# Mutating an antibody Fv against a gammaproteobacterial pseudouridine synthase

The starting design is an antibody Fv modelled against a pseudouridine synthase from Gammaproteobacteria, possibly a single domain of it.

Target: MSDVRYPALLRALQELKQQMQQQDLWSQVAPSEKALASTQPFCVDTLEFEQWLQFVMVPTFMRMMEQNLALPNQCDISPMAQHMWQQRYDTVQQQIKRIDTLISSGS

Starting design: VH: EVQLLESGGGLVQPGGSLRLSCAASGFAFDLYNMAWVRQAPGKGLEWVSLLQNIADATYYADSVKGRFTISRDNSKNTLFLQMNRLRVEDTAVYFCVRLNPFTGDPSELWGRGTLVTVSS VL: DIQMTQSPSTLSASVGDRVTMTCRASQTIYFFLAWYQQKPGKAPKLLIYQASKLESGIPSRFSGSGSGTEFTLTISSLQPDDVATYYCQQYYELYTFGLGTKVEIK

Here is the predicted structure of the unmutated complex.
């Protein structure tokens, strides 16, 4: 059963990528597989936060949608964005808040 | 529905072996990290083992390292805990737990638990 | 290994009371702290994650605060349904649970 949040999530992820590209936060070089396998939340020991967004968060949501699977009922990425960036990258943080709200409002 | 159901608990003598299963349904099983948590009767919660979705990397509490093996079969949406060389202190209810697929935040999804009793 | 110290071990209060319990970590865990409620014979139920975020479906009388090494769970007005044992759990580096705070009604 597809999740009704898919179209809005796809749009939010596309806008997130665009804003990250405009702020030079989107990289062409992927982290190592070992770095991606961190056991710490947000891979804080091995990844910069923008790397986690680009190489962990976005691909995970895209894979869920490609497989037509239920999305999670919780998403709270904004506290980490505020911790790492404070007032920087406001347009990127706005898209992160949109994603948090969208995922957390579903069932 | 989204659920976890443990099975395979029972009475076993010290030194014996037991294999627990956790049947998962209603979610993308291979995208989630999975864990086992146990609770001895009248005691608190103790983390036992973690299986990460990436590379099926495994981690164990020191108290079970070398004796327990966590694994999964994604084709059957089933998580396993193989318990060898069981000791009386392994007596507990064992819970299967689903974790957040990427943030590391805990999930609200726990199984009901299965009781393992290690006794002569 | 990150150790979690929970206090008090037992807490007795009247219906309607504001109830506060604490959890201390042996090193910084930033905000990666969860609170669970457990009733006898049941699996733990997640209340709070990221130190202060209320899980979906949990009554608003529950709140969490803190960061670093000091964390607090508060029940603003204790209800009979809140009689349970409460556990904190760090998830910054693998997992460690506190020993629990048992909440009772006077």
């Amino acid at each position: 059963m597809s999740d009704v949040r898919y179209p809005a999530l796809l749009r939010a992820l596309q806008e997130l990528k665009q804003q990250m590209q405009q702020q030079d936060l989107w990289s062409q070089v992927a982290p190592s597989e070992k770095a991606l396998a961190s056991t710490q939340p947000f891979c804080v020991d091995t990844l910069e936060f923008e790397q986690w967004l680009q190489f962990v968060m976005v691909p995970t949501f895209m894979r869920m949608m490609e497989q037509n699977l239920a999305l999670p009922n919780q998403c709270d990425i904004s506290p980490m964005a505020q911790h790492m960036w404070q007032q920087r990258y406001d347009t990127v943080q706005q898209q992160i808040k949109r994603i948090d709200t969208l995922i957390s409002s579903g069932s | 529905e989204v659920q976890l159901l443990e099975s395979g608990g029972g009475l076993v003598q010290p030194g014996g072996s037991l294999r627990l299963s956790c049947a998962a349904s209603g979610f993308a099983f291979d995208l989630y990290n999975m864990a086992w948590v146990r609770q001895a009767p009248g005691k608190g919660l103790e983390w036992v083992s973690l299986l990460q979705n990436i590379a099926d990397a495994t981690y164990y509490a020191d108290s079970v390292k070398g004796r327990f093996t966590i694994s999964r079969d994604n084709s059957k949406n089933t998580l396993f805990l193989q318990m060898n060389r069981l000791r009386v202190e392994d007596t507990a209810v064992y819970f299967c737990v689903r974790l957040n697929p990427f943030t590391g935040d805990p999930s609200e999804l726990w199984g009901r638990g299965t009781l393992v009793t290690v006794s002569s | 290994d990150i150790q979690m110290t929970q206090s008090p071990s037992t807490l007795s209060a009247s219906v309607g009371d504001r109830v506060t319990m604490t959890c201390r970590a042996s090193q910084t865990i930033y905000f990666f702290l969860a609170w669970y409620q457990q009733k006898p014979g049941k699996a733990p139920k997640l209340l709070i994650y990221q130190a202060s975020k209320l899980e979906s479906g949990i009554p608003s009388r529950f709140s969490g605060s803190g960061s670093g090494t000091e964390f607090t769970l508060t029940i603003s007005s204790l209800q009979p349904d809140d009689v349970a044992t409460y556990y904190c759990q760090q998830y910054y580096e693998l997992y460690t649970f506190g020993l629990g705070t048992k909440v009772e009604i006077k």

Numbering is sequential along each chain. Antibody residues are marked VH or VL, and unmarked residues are the target's. CDR-H3 places VH F102 among W52, M57, T60 and F61, with CDR-H1 alongside at R63, M64 and L69. CDR-H2 meets A37 to T39. VL F31 lies against P79, M80 and H83, VL F32 against P41 and F42, and CDR-L2 faces D76.

All structures and outcomes come from computational prediction, not from measurement. Each design is compared with the incumbent, the best design so far.

## 1. VH position 52

Mutating Q to N at VH position 52 leaves predicted affinity about the same. In CDR-H2, glutamine hydrogen-bonds to the backbone of A37 and S38 and rests against T39. The shorter amide keeps only the A37 bond, so the extra reach appears dispensable.

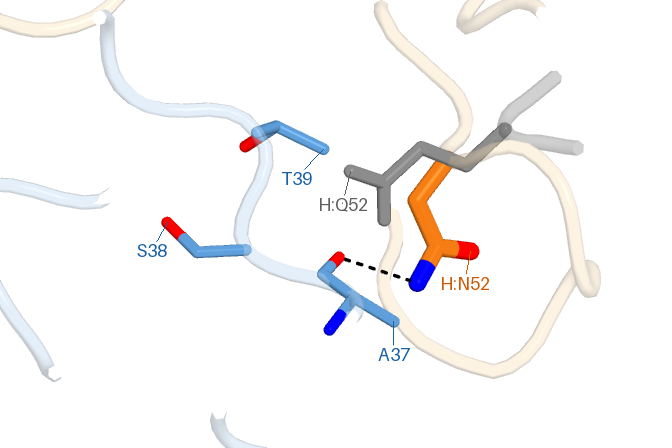
VH Q to N at position 52 beside A37, S38 and T39, with the old side chain gray, the new one orange and target residues blue. These views use one predicted model apiece and draw its polar contacts as dashes; the text follows the consensus of the predictions, so the two can differ.

## 2. VH position 102

With F to L at VH position 102, predicted affinity is higher. Leucine keeps the ring's contacts with W52, M57, T60 and F61, while a backbone hydrogen bond to W52 disappears. Both side chains suit this hydrophobic site, and the contacts do not explain the gain. This design becomes the incumbent.

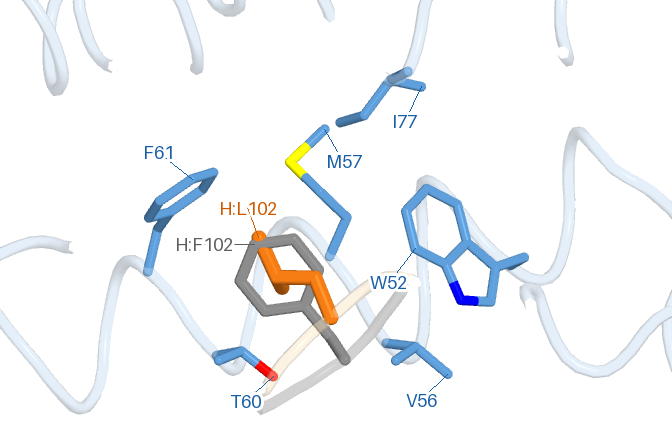
VH F to L at position 102 among W52, M57, T60 and F61.

## 3. VL position 31

F to L at VL position 31 is expected to reduce affinity sharply. The CDR-L1 ring lies against M80 and H83 in the incumbent, whereas the mutant cannot be placed reliably on the target. A flat aromatic face may cover this helix better than a branched side chain.

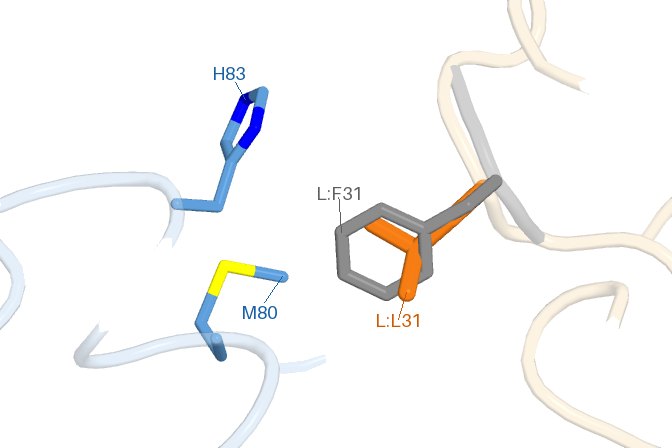
VL F to L at position 31 near M80 and H83.

## 4. VH position 59

Predicted affinity hardly moves with Y to N at VH position 59. Tyrosine leans on T39, which asparagine only grazes, and VL Y92 picks up V44. The ring seems to contribute little, or its loss is offset.

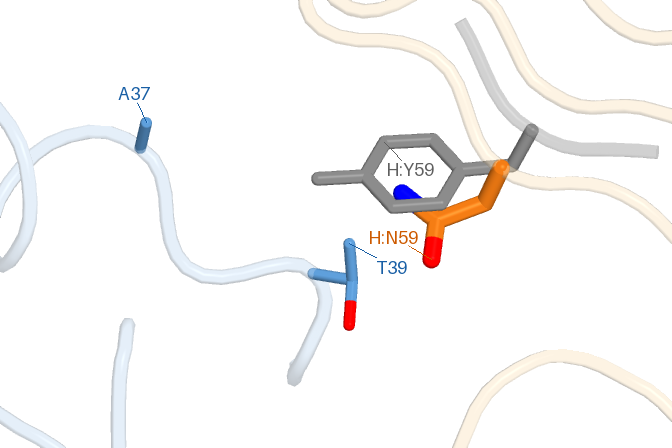
VH Y to N at position 59 near A37 and T39.

## 5. VL position 53

Exchanging K for R at VL position 53 makes no appreciable difference to predicted affinity. Both form a salt bridge with D76, and arginine also lies against it. Either positive group apparently serves this carboxylate.

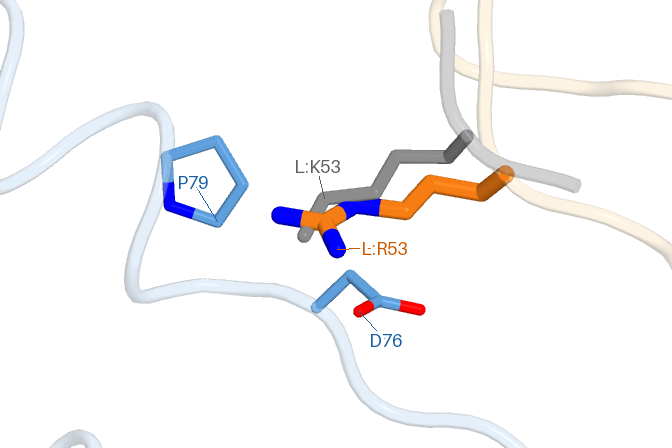
VL K to R at position 53 with D76 and P79.

## 6. VL position 56

S to N at VL position 56 is neutral for predicted affinity. Neither small polar residue makes lasting contact from this part of CDR-L2. Elsewhere, VL Y92 gains V44 and VH L102 loses W52, with no evident net effect.

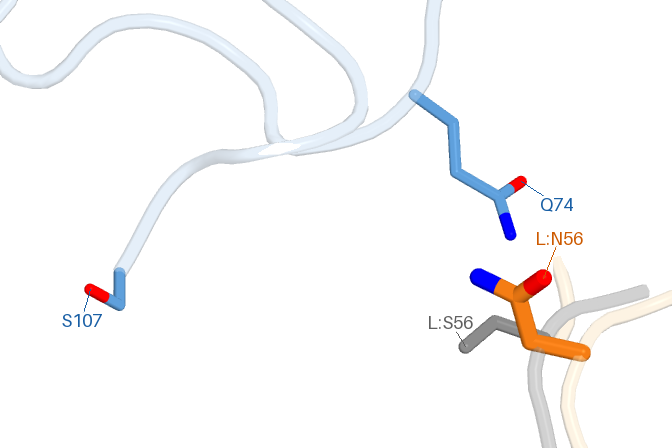
VL S to N at position 56 with Q74 and S107.

## 7. VL position 50

Predicted affinity is far lower after Q to L at VL position 50. Glutamine hydrogen-bonds to the backbone of D76, which leucine's side chain cannot do, and the mutant has no dependable modelled placement. A backbone group left without its polar partner is a plausible cause.

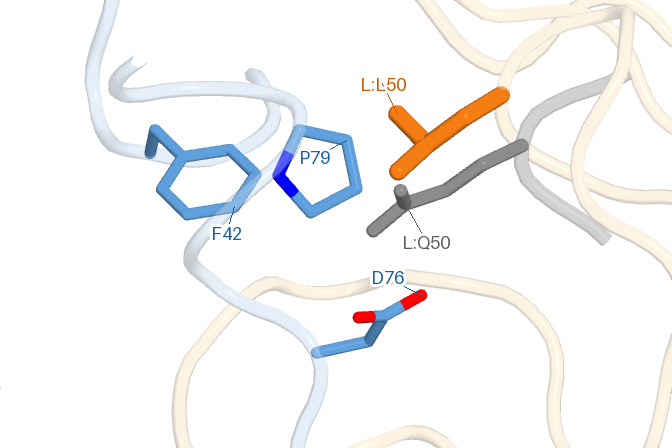
VL Q to L at position 50 with F42, D76 and P79.

## 8. VH position 31

L to F at VH position 31 gives much the same predicted affinity. The ring retains leucine's contacts with R63 and M64 and adds T60, while VH P101 loses M64. This helical surface seems to accept either hydrophobic residue.

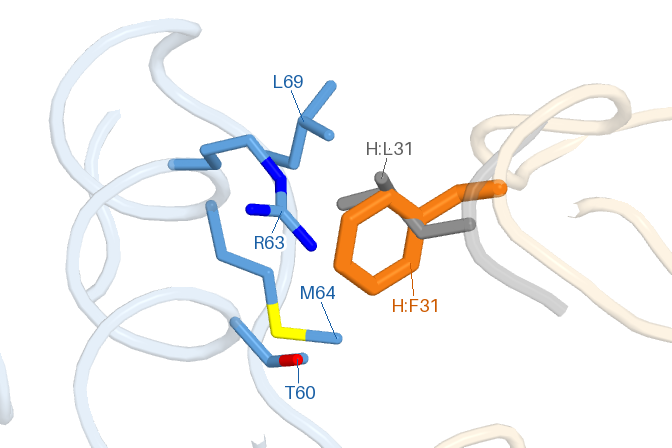
VH L to F at position 31 against T60, R63 and M64.

## 9. VH position 105

D to N at VH position 105 is expected to enhance affinity greatly. Aspartate has no persistent target contact, and asparagine merely brushes T39 and Q40, but CDR-H3 engages differently. VH L102 trades M57 and T60 for C75 and a backbone-to-backbone hydrogen bond with D76. VH P101 leaves M64, while VH A55 in CDR-H2 reaches E33.

The mutation removes a charge while preserving shape, which may let the loop settle without the cost of burying a carboxylate. It is carried forward in the new incumbent.

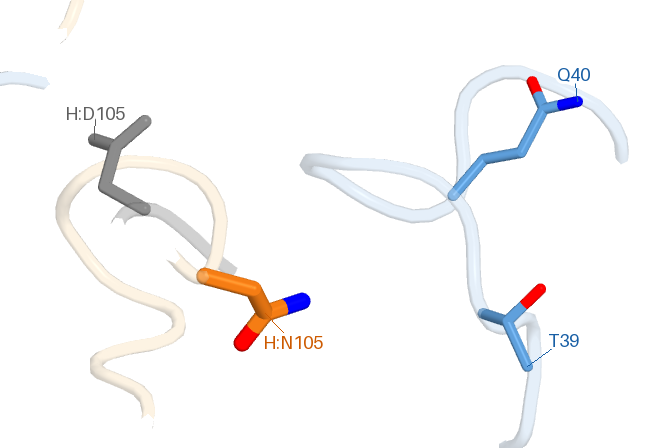
VH D to N at position 105 beside T39 and Q40.

## 10. VH position 104

With G to N at VH position 104, predicted affinity falls steeply. Glycine skims P41 and F42, and asparagine presses against P41. VH L102 returns to M57 and T60, losing C75 and the D76 bond, and VH L31 loses M64. The added side chain probably displaces a loop that needs glycine's small size or flexibility.

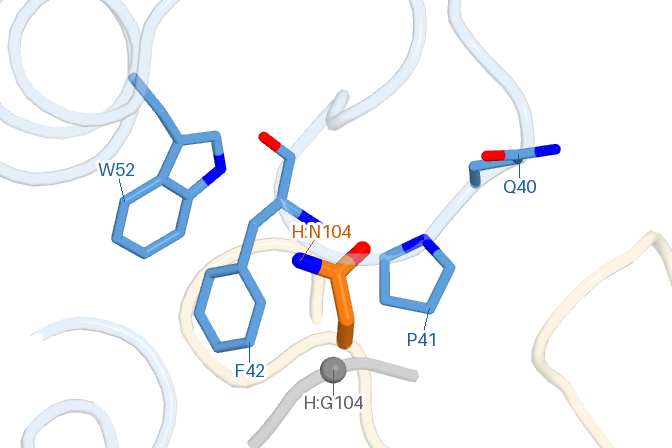
VH G to N at position 104 near Q40, P41 and F42.

## 11. VL position 92

Y to W at VL position 92 leaves predicted affinity essentially unchanged. In CDR-L3, tyrosine contacts Q40, and the larger indole extends to P41 and V44 as well. Covering more of this target loop brings no apparent benefit.

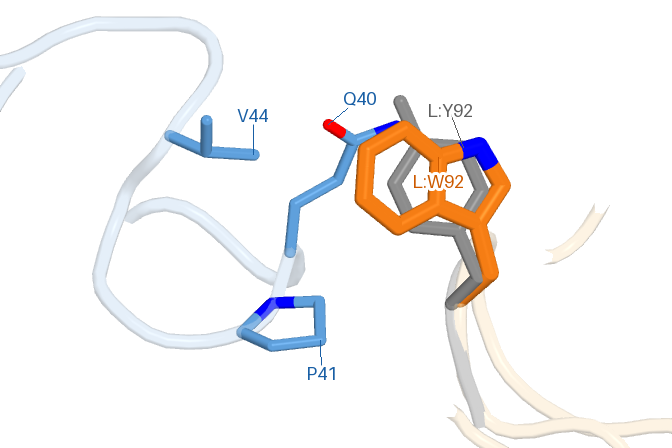
VL Y to W at position 92 with Q40, P41 and V44.

## 12. VL position 55

Predicted affinity holds steady with E to K at VL position 55. Both residues only graze Q74, so the charge reversal probably lies too far out on the rim to matter.

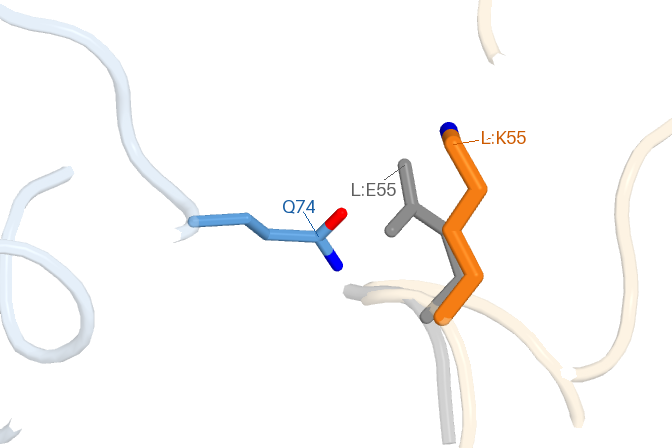
VL E to K at position 55 near Q74.

## 13. VL position 31

F to L at VL position 31, now in the incumbent carrying VH N105, lowers predicted affinity. Phenylalanine covers P79, M80 and H83, while leucine keeps no stable contact, and VL Y30 also loses H83. New contacts from VL F32 to M80 and VL Y91 to P41 evidently fail to compensate. The penalty is milder than in design 3, but both point to a need for the ring.

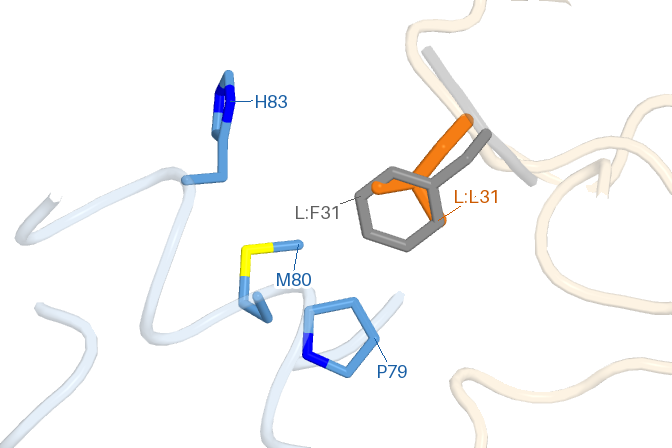
VL F to L at position 31 with P79, M80 and H83.

## 14. VH position 32

Y to F at VH position 32 has little effect on predicted affinity. Tyrosine lightly contacts M64 and P72, and phenylalanine sits more firmly on M64. The hydroxyl appears unnecessary beside these nonpolar residues.

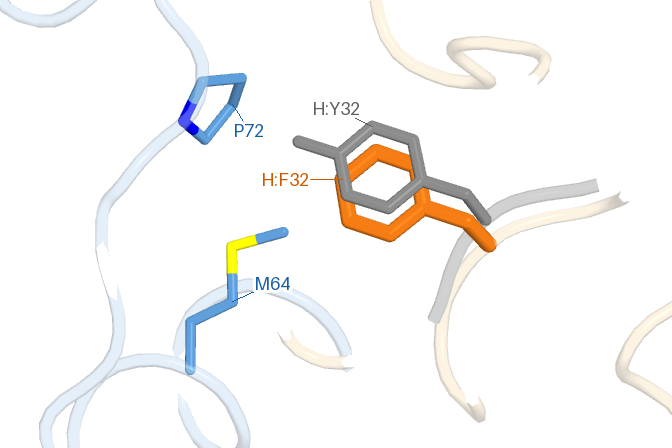
VH Y to F at position 32 near M64 and P72.

## 15. VL position 91

Y to T at VL position 91 is expected to enhance affinity. Either residue only skims P41, but with threonine, VH Y59 hydrogen-bonds to the backbone of A37 and VL Q50 contacts P79. The benefit thus looks indirect, perhaps because a smaller CDR-L3 residue lets neighbouring loops settle. The incumbent takes on this mutation.

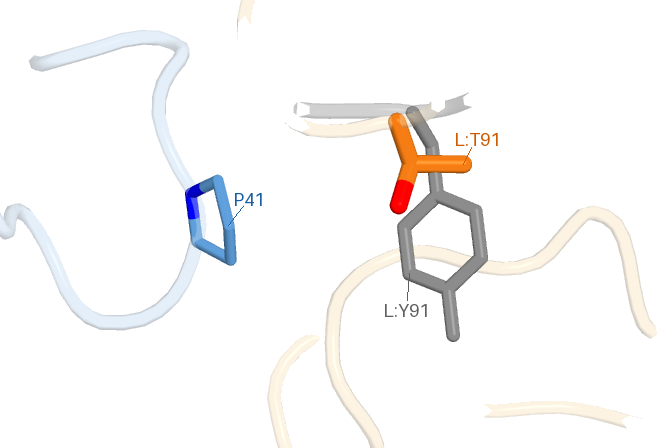
VL Y to T at position 91 beside P41.

## 16. VL position 93

E to N at VL position 93 yields similar predicted affinity. Both side chains make only glancing contact with Q40. Unlike design 9, this removal of a negative charge brings no rearrangement of contacts, suggesting that location matters more than net charge.

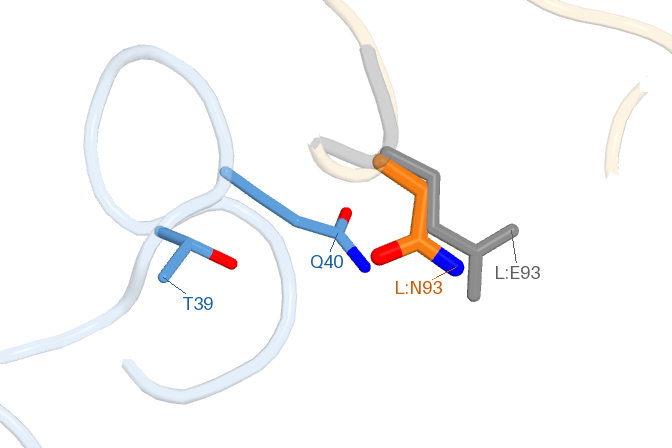
VL E to N at position 93 near T39 and Q40.

## 17. VL position 32

Predicted affinity is much lower with F to L at VL position 32. Phenylalanine spans P41 and F42, whereas leucine reaches only P41. VH Q52 shifts from T39 to A37, and VL K53 gains a salt bridge with D76. Losing the aromatic pairing with F42 is the likeliest cause of the drop.

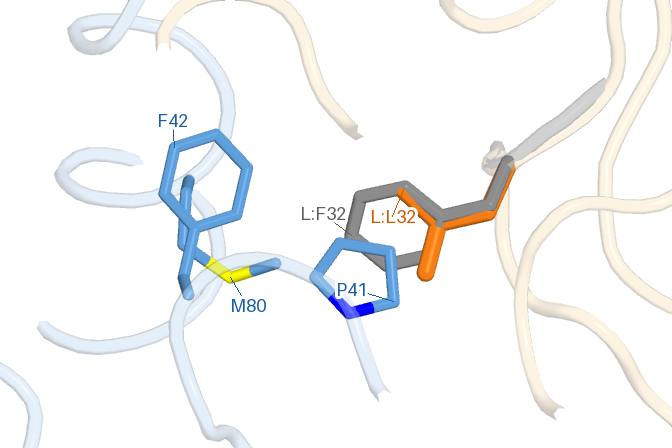
VL F to L at position 32 with P41, F42 and M80.

## 18. VH position 102

Restoring the original residue, L to F at VH position 102, makes predicted affinity higher. Phenylalanine keeps leucine's contacts with W52, F61, P72 and C75 and the backbone bond to D76, and also reaches M57 and T60. VH D30 gains a hydrogen bond to Q67 and VH N105 one to the backbone of T39, while VH Y59 loses its bond to A37.

The preference is the reverse of that in design 2, where both residues reach the same partners. With the loop now engaging C75 and D76, the larger ring may be needed to span the site. This design becomes the incumbent.

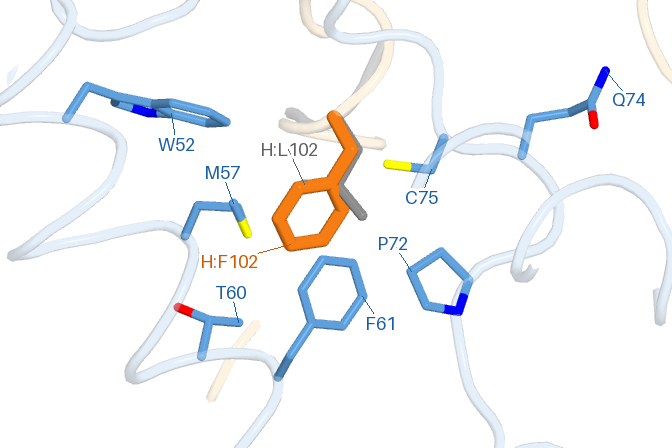
VH L to F at position 102 among W52, M57, T60, F61, P72 and C75.

## What the predictions favor

Design 18 is the best overall, with a confidently modelled interface and far higher predicted affinity than the start. It differs only by D to N at VH position 105 and Y to T at VL position 91.

Final design: VH: EVQLLESGGGLVQPGGSLRLSCAASGFAFDLYNMAWVRQAPGKGLEWVSLLQNIADATYYADSVKGRFTISRDNSKNTLFLQMNRLRVEDTAVYFCVRLNPFTGNPSELWGRGTLVTVSS VL: DIQMTQSPSTLSASVGDRVTMTCRASQTIYFFLAWYQQKPGKAPKLLIYQASKLESGIPSRFSGSGSGTEFTLTISSLQPDDVATYYCQQTYELYTFGLGTKVEIK

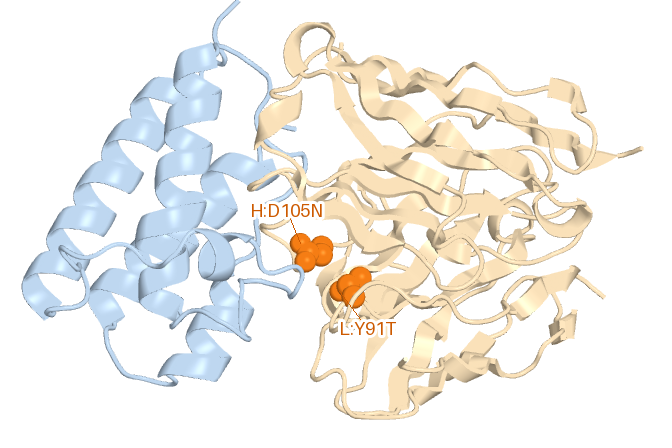
The final complex, with the target pale blue, the Fv pale orange and side chains that differ from the start as orange spheres.

The predictions favor a hydrophobic residue at VH position 102, filling the site around W52 and F61. Phenylalanine is preferred once VH N105 and VL T91 are present and the loop pairs with the backbone of D76. In support, they favor glycine at VH position 104, a neutral amide at VH position 105 and threonine over tyrosine at VL position 91.

VL supplies the other anchors: an aromatic ring at position 31 for P79, M80 and H83, another at position 32 for P41 and F42, and a hydrogen-bonding glutamine at position 50 for the D76 backbone. Extra contact at the rim and charge changes at VL positions 55 and 93 make little predicted difference. The choices to avoid are leucine at VL positions 31, 32 and 50, added bulk at VH position 104 and aspartate at VH position 105.